The target is GspS-beta, a type II secretion system pilot lipoprotein from Vibrio: MVGLLCSALSILTLSGCASNDEQARQLEILASNRAGILSAGLPLEYGPLQVMSATAKRHVIEIMMIYNDSAPGAKPISDVVSASVSYYCNNPEIKSQLDKGLLYRIKLRNSRGQLMVDEYISAPSCATK

The starting design is an 82-residue minibinder: DDEDVREIIATIFELIPFFIFAYDNPDIDELLEIFWRAFARYFRKAGKSGKSSKRRRYWEKMDDSLEEKMERRLRAILKQAQ

The two are predicted to dock like this:
């Protein structure tokens, strides 16, 4: 009884997983290639911001930054994130990547290393803007 | 080729808005220099992996054009950030 039920579930899940695995693999390759280009010049520092790394995890491009919000000329973190998300959603080249199914994960830490922002940017999130 | 270079520039410039939006007085010439220095190694590495001197000379000509394209795009991003 249990063996038959497990076999039926395995057959069904394997068929669905094979189709989704190919699409996921293509997105992972795309994310990995783009993160490799981004990371080639990292870390970068200008004004209150350091961009430390860009890494791909599955189809997610994770950009980790350190932000000194007490530095002269630093803008409020919420304004930085809001404007950056808006730019990504309205830039046709970046939006094209989001439409393929890529995600960006924006992580900002303060100068003490505390995680202040952990934001995902996706094609659906641009629609609810 | 030219399409690959444009894609690399477009990808690199995905980082620029963070710097522009983080600072109340961003300087375009400083940003261009920082980005150029950081990513010129990537462009030169791509040219070095080219197998022929013809490809290397093509890349060197493209180098001058790349700086101009990066500057124009950076100025456009700065205007959008206003």
């Amino acid at each position: 009884m249990v063996g038959l039920l497990c076999s039926a579930l395995s057959i069904l899940t394997l068929s669905g997983c094979a189709s989704n695995d190919e699409q996921a693999r293509q997105l992972e390759i795309l994310a990995s290639n783009r993160a490799g280009i981004l990371s080639a010049g990292l870390p970068l520092e200008y004004g209150p911001l350091q961009v430390m790394s860009a890494t791909a995890k599955r189809h997610v491009i994770e950009i980790m930054m350190i932000y000194n919000d007490s530095a002269p000329g630093a803008k409020p973190i919420s304004d930085v994130v809001s404007a950056s998300v808006s730019y990504y959603c309205n830039n046709p080249e970046i939006k094209s990547q989001l439409d393929k199914g890529l995600l960006y994960r924006i992580k900002l830490r303060n100068s003490r290393g505390q995680l202040m922002v952990d934001e995902y940017i996706s094609a659906p999130s641009c629609a609810t803007k | 080729d030219d399409e690959d270079v444009r894609e690399i520039i477009a990808t690199i410039f995905e980082l620029i808005p963070f710097f522009i939006f983080a600072y109340d007085n961003p300087d375009i010439d400083e940003l261009l220099e920082i980005f150029w220095r950081a990513f010129a190694r990537y462009f030169r590495k791509a040219g070095k992996s080219g197998k022929s001197s013809k490809r290397r000379r093509y890349w060197e000509k493209m180098d001058d054009s790349l700086e101009e394209k990066m500057e124009r795009r950076l100025r456009a991003i700065l205007k959008q950030a206003q």

The site on the target spans helix residues such as R34, L38, Y87 and Y88, strand residues such as L44, Y46 and I63, and nearby loops. The binder meets it with helices 1, 2 and 4 and the loop after helix 1. All structures and outcomes here are predictions, with no binding experiments behind them. Each design is compared with the reference, the best design so far, which at first is the starting sequence.

## Q80E

Binder Q80, in helix 4, rests against target Y87. What does Q80E do to predicted binding?

It has essentially no effect, and the reference stays. The glutamate only grazes target Y87, which suggests that the original contact contributes little.

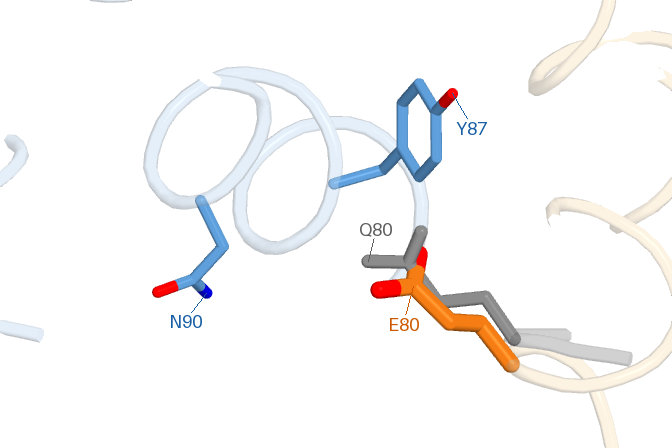
Q80E beside target Y87 and N90, with the old side chain gray, the new one orange and target residues blue. Only one of the repeated predictions is pictured each time, with dashes for its possible hydrogen bonds; only those that persist from model to model count as bonds in the text.

## L31F+F39N

In binder helix 2, L31 touches target Y46, while F39 touches target L38 and G41. After L31F+F39N, is the binder expected to attach better?

No, about as before, so neither mutation is kept. Binder F31 still meets target Y46, while N39 just brushes target G41. The ring at position 39 may be dispensable, or the two mutations may offset each other.

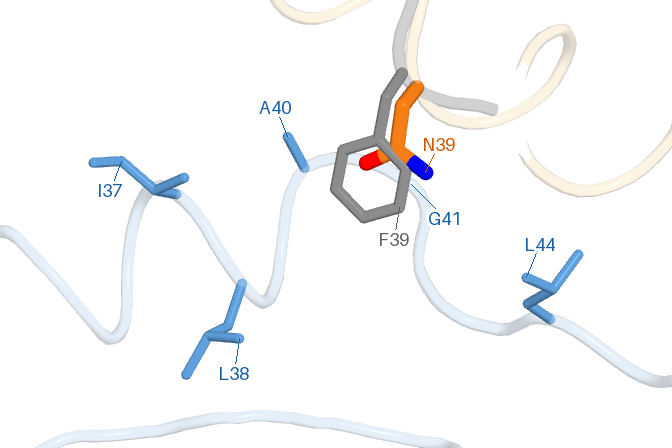
F39N with target I37, L38, A40, G41 and L44.

## I8L

Binder I8, in helix 1, lies against target I37. Is predicted binding lost with I8L?

No, it is preserved, and the reference is unchanged. Leucine hardly reaches target I37, so close packing here seems unnecessary.

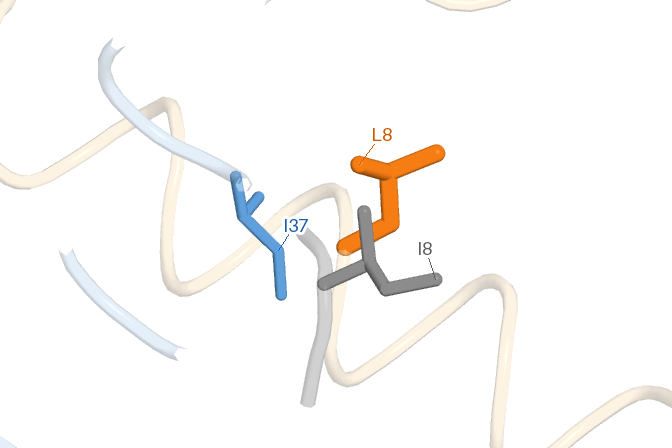
I8L next to target I37.

## T11A

Binder T11, in helix 1, sits against target R34, I37 and L38. Does T11A make the binder stick better in the model?

Yes, predicted binding improves, and this design becomes the reference. Alanine touches only target L38, but its neighbours gain contacts: binder E14 with target L38, F21 with target V80, and F13 with target Y87 through a backbone hydrogen bond. Binder I8 and A22 lose target I37 and V80, respectively. A small, helix-favoring residue may let helix 1 settle more comfortably.

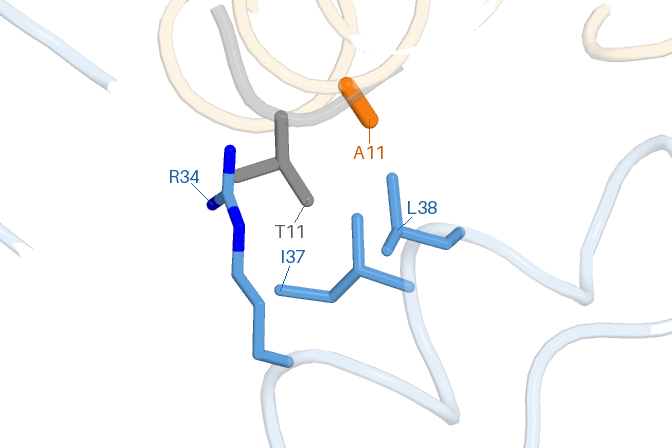
T11A with target R34, I37 and L38.

## A22G

Binder A22 ends helix 1, touching target L49 and Y67 and making backbone hydrogen bonds with target Y67 and K75. Would A22G be a stronger or a weaker candidate?

Weaker, the prediction suggests, so alanine stays. Glycine keeps the hydrogen bonds but loses the packing. The methyl group probably fills a small hydrophobic space, and glycine may also loosen the helix end.

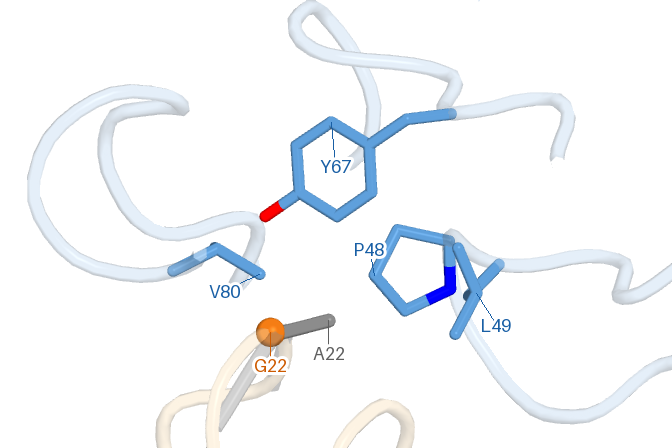
A22G among target P48, L49, Y67 and V80.

## F19L

Binder F19, in helix 1, spreads across target strand residues L44, E45, Y46, L49 and V51. Does F19L help or hurt?

It hurts predicted binding and is dropped. Leucine reaches only target Y46 and L49. Although hydrophobic, it apparently cannot cover this surface as a broad, flat ring does.

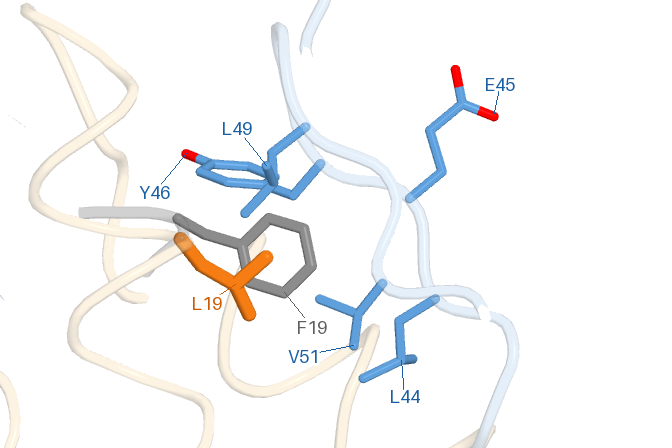
F19L with target L44, E45, Y46, L49 and V51.

## P26Y+R41V

Binder P26, in a loop, grazes target Y46, and R41, in helix 2, hydrogen-bonds to the backbone of target A40. What does P26Y+R41V do to predicted binding?

It improves it, and both mutations join T11A in the reference. Binder Y26 still only grazes target Y46, and V41 has no lasting target contact. Elsewhere, binder Y23 gains target G47, D24 gains target K75, and E30 hydrogen-bonds to target Y46. The loop region may sit better, but this comparison cannot assign credit to either mutation.

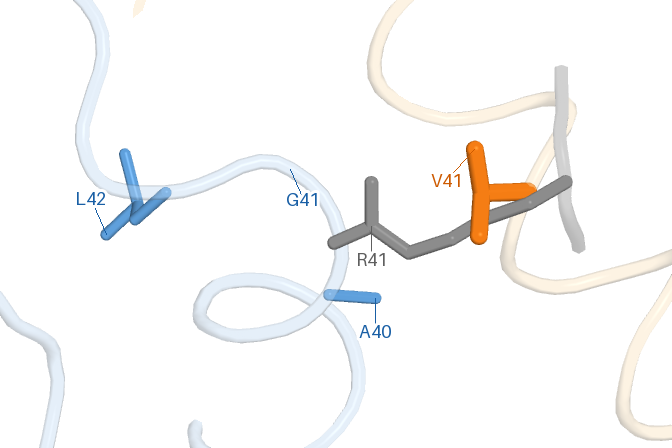
R41V near target A40, G41 and L42.

## I34V

Binder I34, in helix 2, leans on target Y46. After I34V, is the binder expected to attach better?

No, it is predicted to attach less well, and isoleucine stays. Valine still touches target Y46, but binder F35 loses target L44, and A38 and F39 lose target G41. Despite new contacts from binder Y26 and Y42, the shorter side chain may shift helix 2 unfavorably.

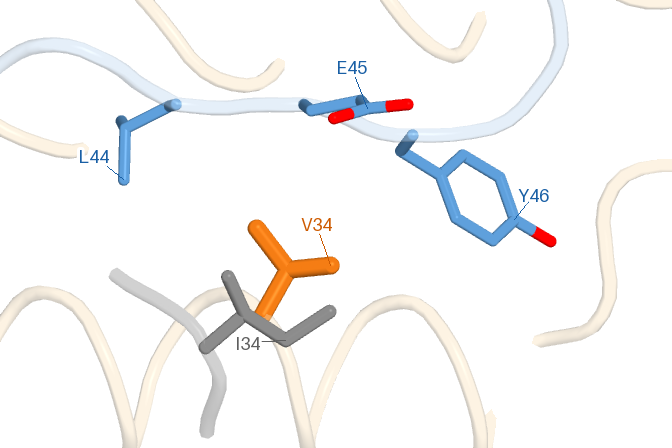
I34V beside target L44, E45 and Y46.

## F18L

Binder F18, in helix 1, nestles among target I63, M65, S84, Y88 and I106. Is predicted binding lost with F18L?

Yes, it declines sharply, and the mutation is discarded. Leucine retains only target Y88, probably leaving much of this largely hydrophobic pocket unfilled.

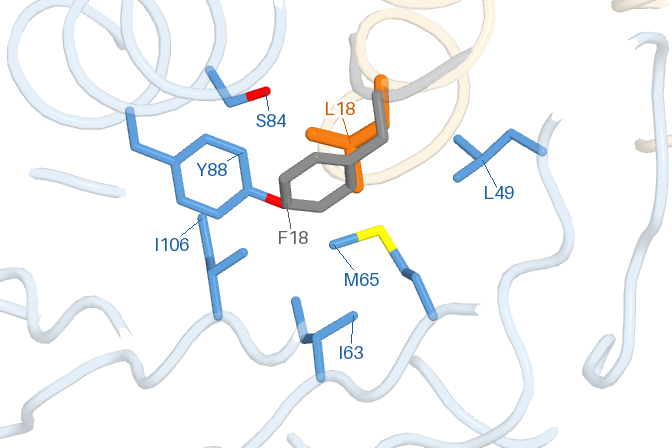
F18L among target L49, I63, M65, S84, Y88 and I106.

## N25D+M62V

Both positions lie in binder loops: N25 skims target Y46, and M62 makes no consistent target contact. Does N25D+M62V make the binder stick better in the model?

No, predicted binding is much worse, and the reference stays. The new residues engage the target as little as the old ones, while binder helix 4 loses contacts with target S86, Y87 and N90. Contacts at the mutated positions do not explain the result, and either mutation could be responsible.

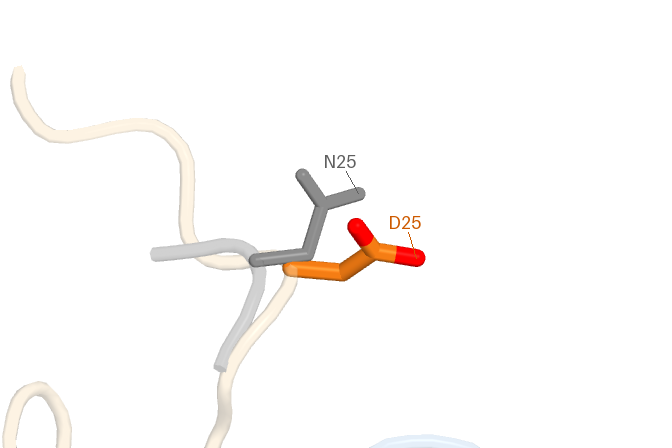
N25D, with no target residue near enough to draw.

## F19M

The ring of binder F19 still covers target L44, E45, Y46, L49 and V51. Would F19M be a stronger or a weaker candidate?

Far weaker, by prediction, so phenylalanine stays. Methionine touches only target L44 and Y46. Together with F19L, this suggests that the surface needs the ring's shape as well as its hydrophobicity.

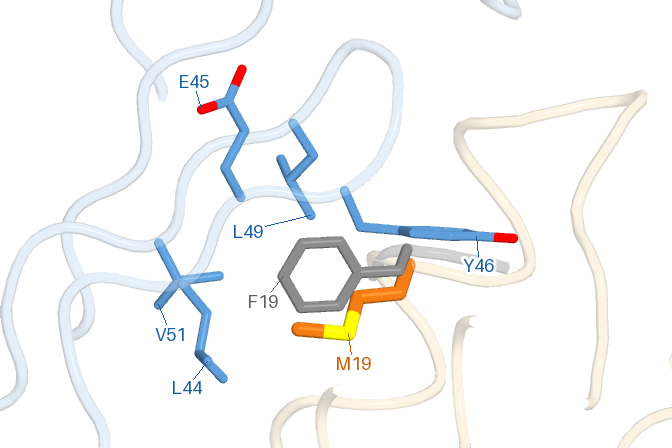
F19M with target L44, E45, Y46, L49 and V51.

## L15F+F21L

In binder helix 1, L15 touches target L38, L42 and I63, and F21 touches target V80, A83, S84 and Y87. Does L15F+F21L help or hurt?

It hurts predicted binding greatly, and neither mutation is kept. Binder F15 adds target V51, but L21 loses target V80 and Y87, and F18 loses target I63. Crowding at position 15, reduced coverage at position 21, or both could be the cause.

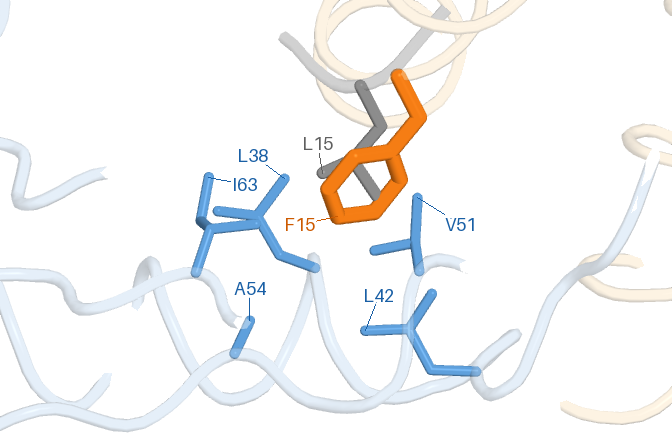
L15F among target L38, L42, V51, A54 and I63.

## F21I+Y42M

Binder F21 lies along target V80, A83, S84 and Y87, while Y42, in helix 2, touches target A40. What does F21I+Y42M do to predicted binding?

It impairs it severely, and the pair is dropped. Binder I21 loses target S84 and Y87. Binder M42 adds target L38 and G41, but its helix 2 neighbours lose contacts with target G41 and L44. The missing ring at position 21 is again a suspect, though its effect is not isolated.

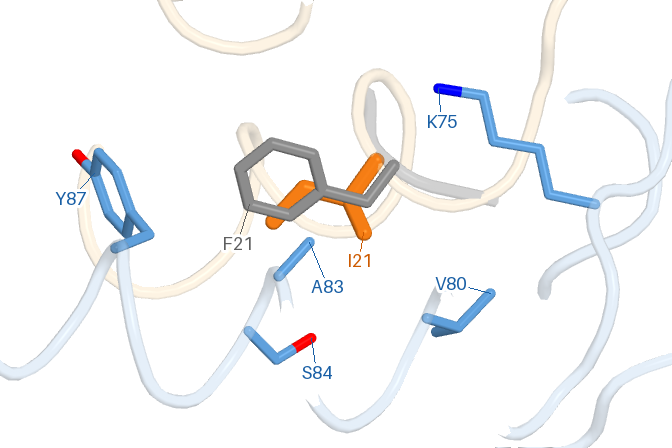
F21I with target K75, V80, A83, S84 and Y87.

## Y42F

Binder Y42 rests on target A40. After Y42F, which removes only the hydroxyl, is the binder expected to attach better?

No, it attaches less well in the model, so tyrosine stays. Phenylalanine still rests on target A40, and the contacts offer no explanation for the decline.

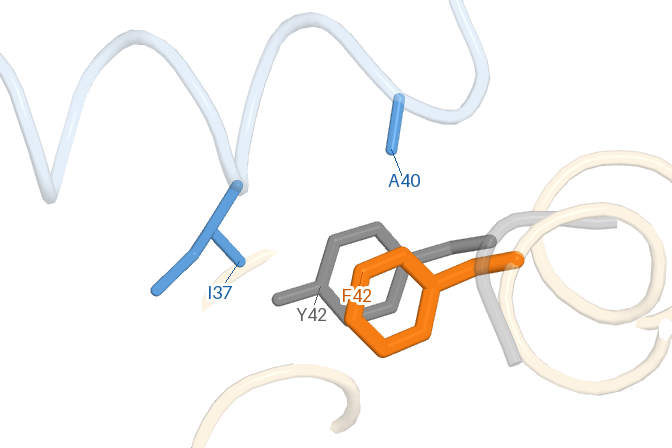
Y42F near target I37 and A40.

## Y26A

Binder Y26 makes only glancing contact with target Y46. Is predicted binding lost with Y26A?

Yes, it declines, and tyrosine is retained. Alanine also just skims target Y46, so direct contact does not account for the difference. Tyrosine may instead support the shape of the binder's loop.

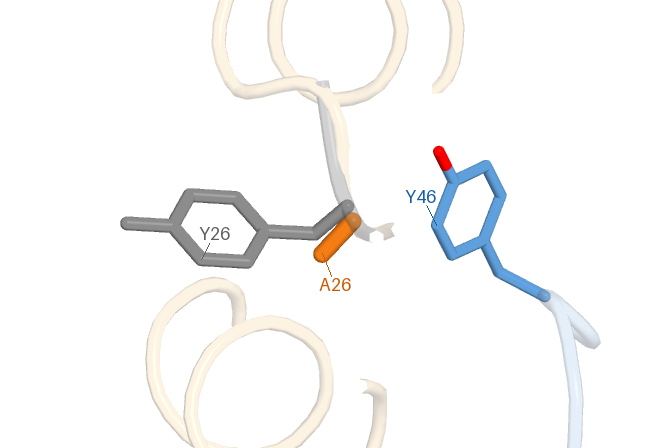
Y26A beside target Y46.

## P17A

Binder P17, within helix 1, presses against target Y87. Does P17A make the binder stick better in the model?

No, predicted binding is much worse, and proline stays. Alanine still touches target Y87, but binder F13 loses its backbone hydrogen bond to that residue, L15 loses target I63, and F21 loses target V80, although other contacts form. Proline often bends a helix, and here a bend may fit helix 1 to the site.

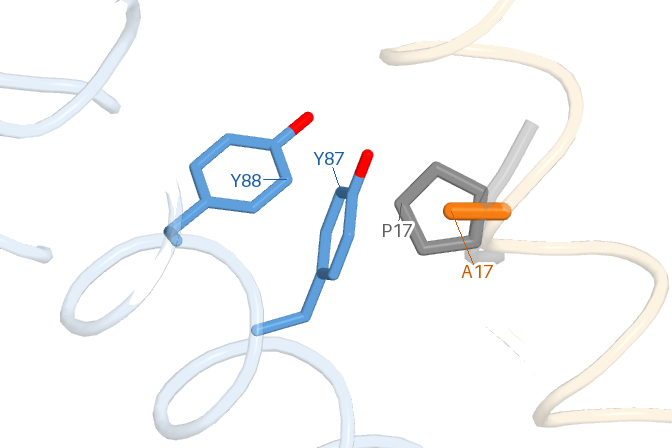
P17A with target Y87 and Y88.

## F19L+F21I

Binder F19 covers the target strands around Y46, and binder F21 covers the target helix from V80 to Y87. Would F19L+F21I be a stronger or a weaker candidate?

Much weaker, the prediction indicates, and the reference holds. Binder L19 keeps only target Y46 and L49. Binder I21 loses target S84 and Y87, though it gains a backbone hydrogen bond to target K75. F19L alone does less harm in an earlier reference, so losing the second ring plausibly adds to the cost.

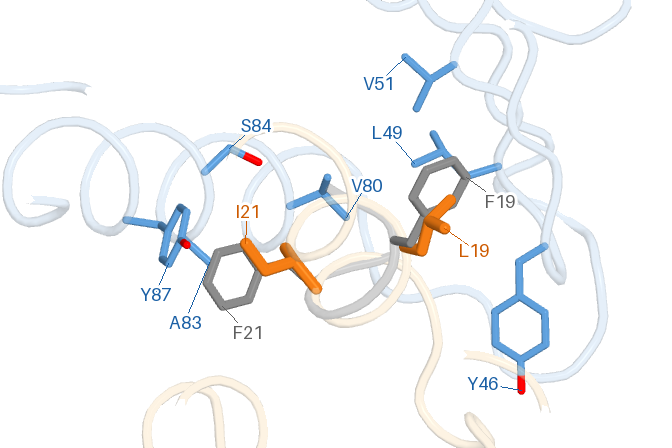
F19L+F21I with target Y46, L49, V51, V80, A83, S84 and Y87.

## Q80H

In the current reference, binder Q80 lies against target N90. Does Q80H help or hurt?

It hurts predicted binding and is not kept. Histidine only brushes target S86 and N90. Its ring may fit this edge less well than flexible glutamine, or than the similarly shaped glutamate tolerated in the starting design.

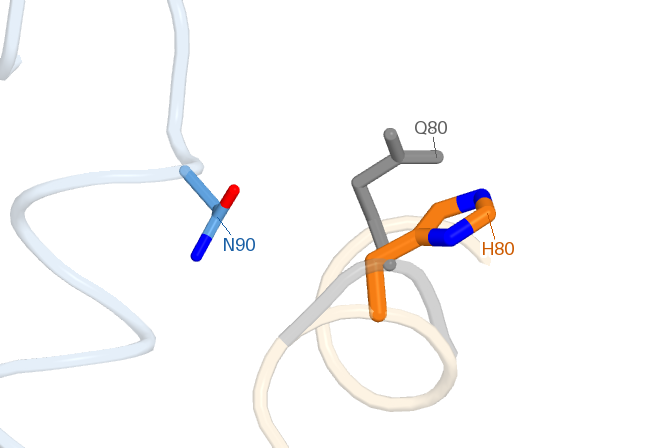
Q80H beside target N90.

## What the target wants

The best design carries T11A+P26Y+R41V. It is predicted to bind far better than the starting design, and its interface is modelled with confidence.

Its sequence is: DDEDVREIIAAIFELIPFFIFAYDNYDIDELLEIFWRAFAVYFRKAGKSGKSSKRRRYWEKMDDSLEEKMERRLRAILKQAQ

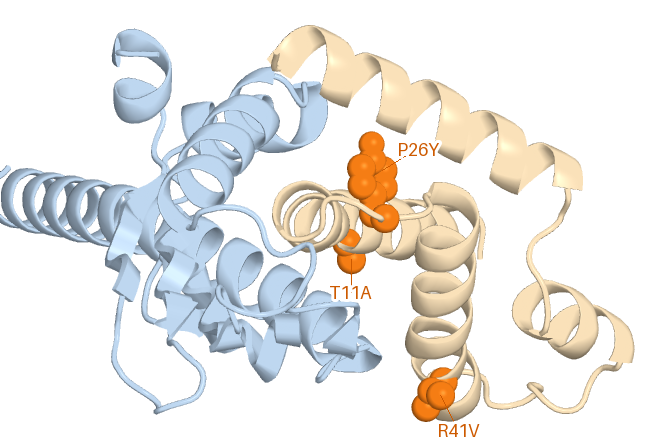
The final complex, with the target pale blue, the binder pale orange and the side chains changed from the start as orange spheres.

The predictions favor an interface carried by aromatic residues on binder helix 1. F18 fills the pocket around target I63, M65 and I106, and F19 covers the target strands around Y46. F21, against target V80 through Y87, also appears valuable, as does L15, although the evidence for both comes from paired mutations.

Around these, the predictions favor small alanines at binder positions 11 and 22 and proline at 17. Binder E14 makes a salt bridge with target R34 and a hydrogen bond to target Y104, but its importance is untested. Beyond helix 1, the favored binder residues are isoleucine at 34, tyrosine at 26 and 42, and glutamine over histidine at 80. Valine at 41 is supported only together with Y26.

The predictions argue against replacing the central rings with leucine, isoleucine or methionine, putting glycine at 22, or swapping the helical proline for alanine. They tolerate I8L, Q80E and L31F+F39N in the starting design. Yet Y26A and N25D+M62V show that binder loop residues with little target contact can still matter to predicted binding.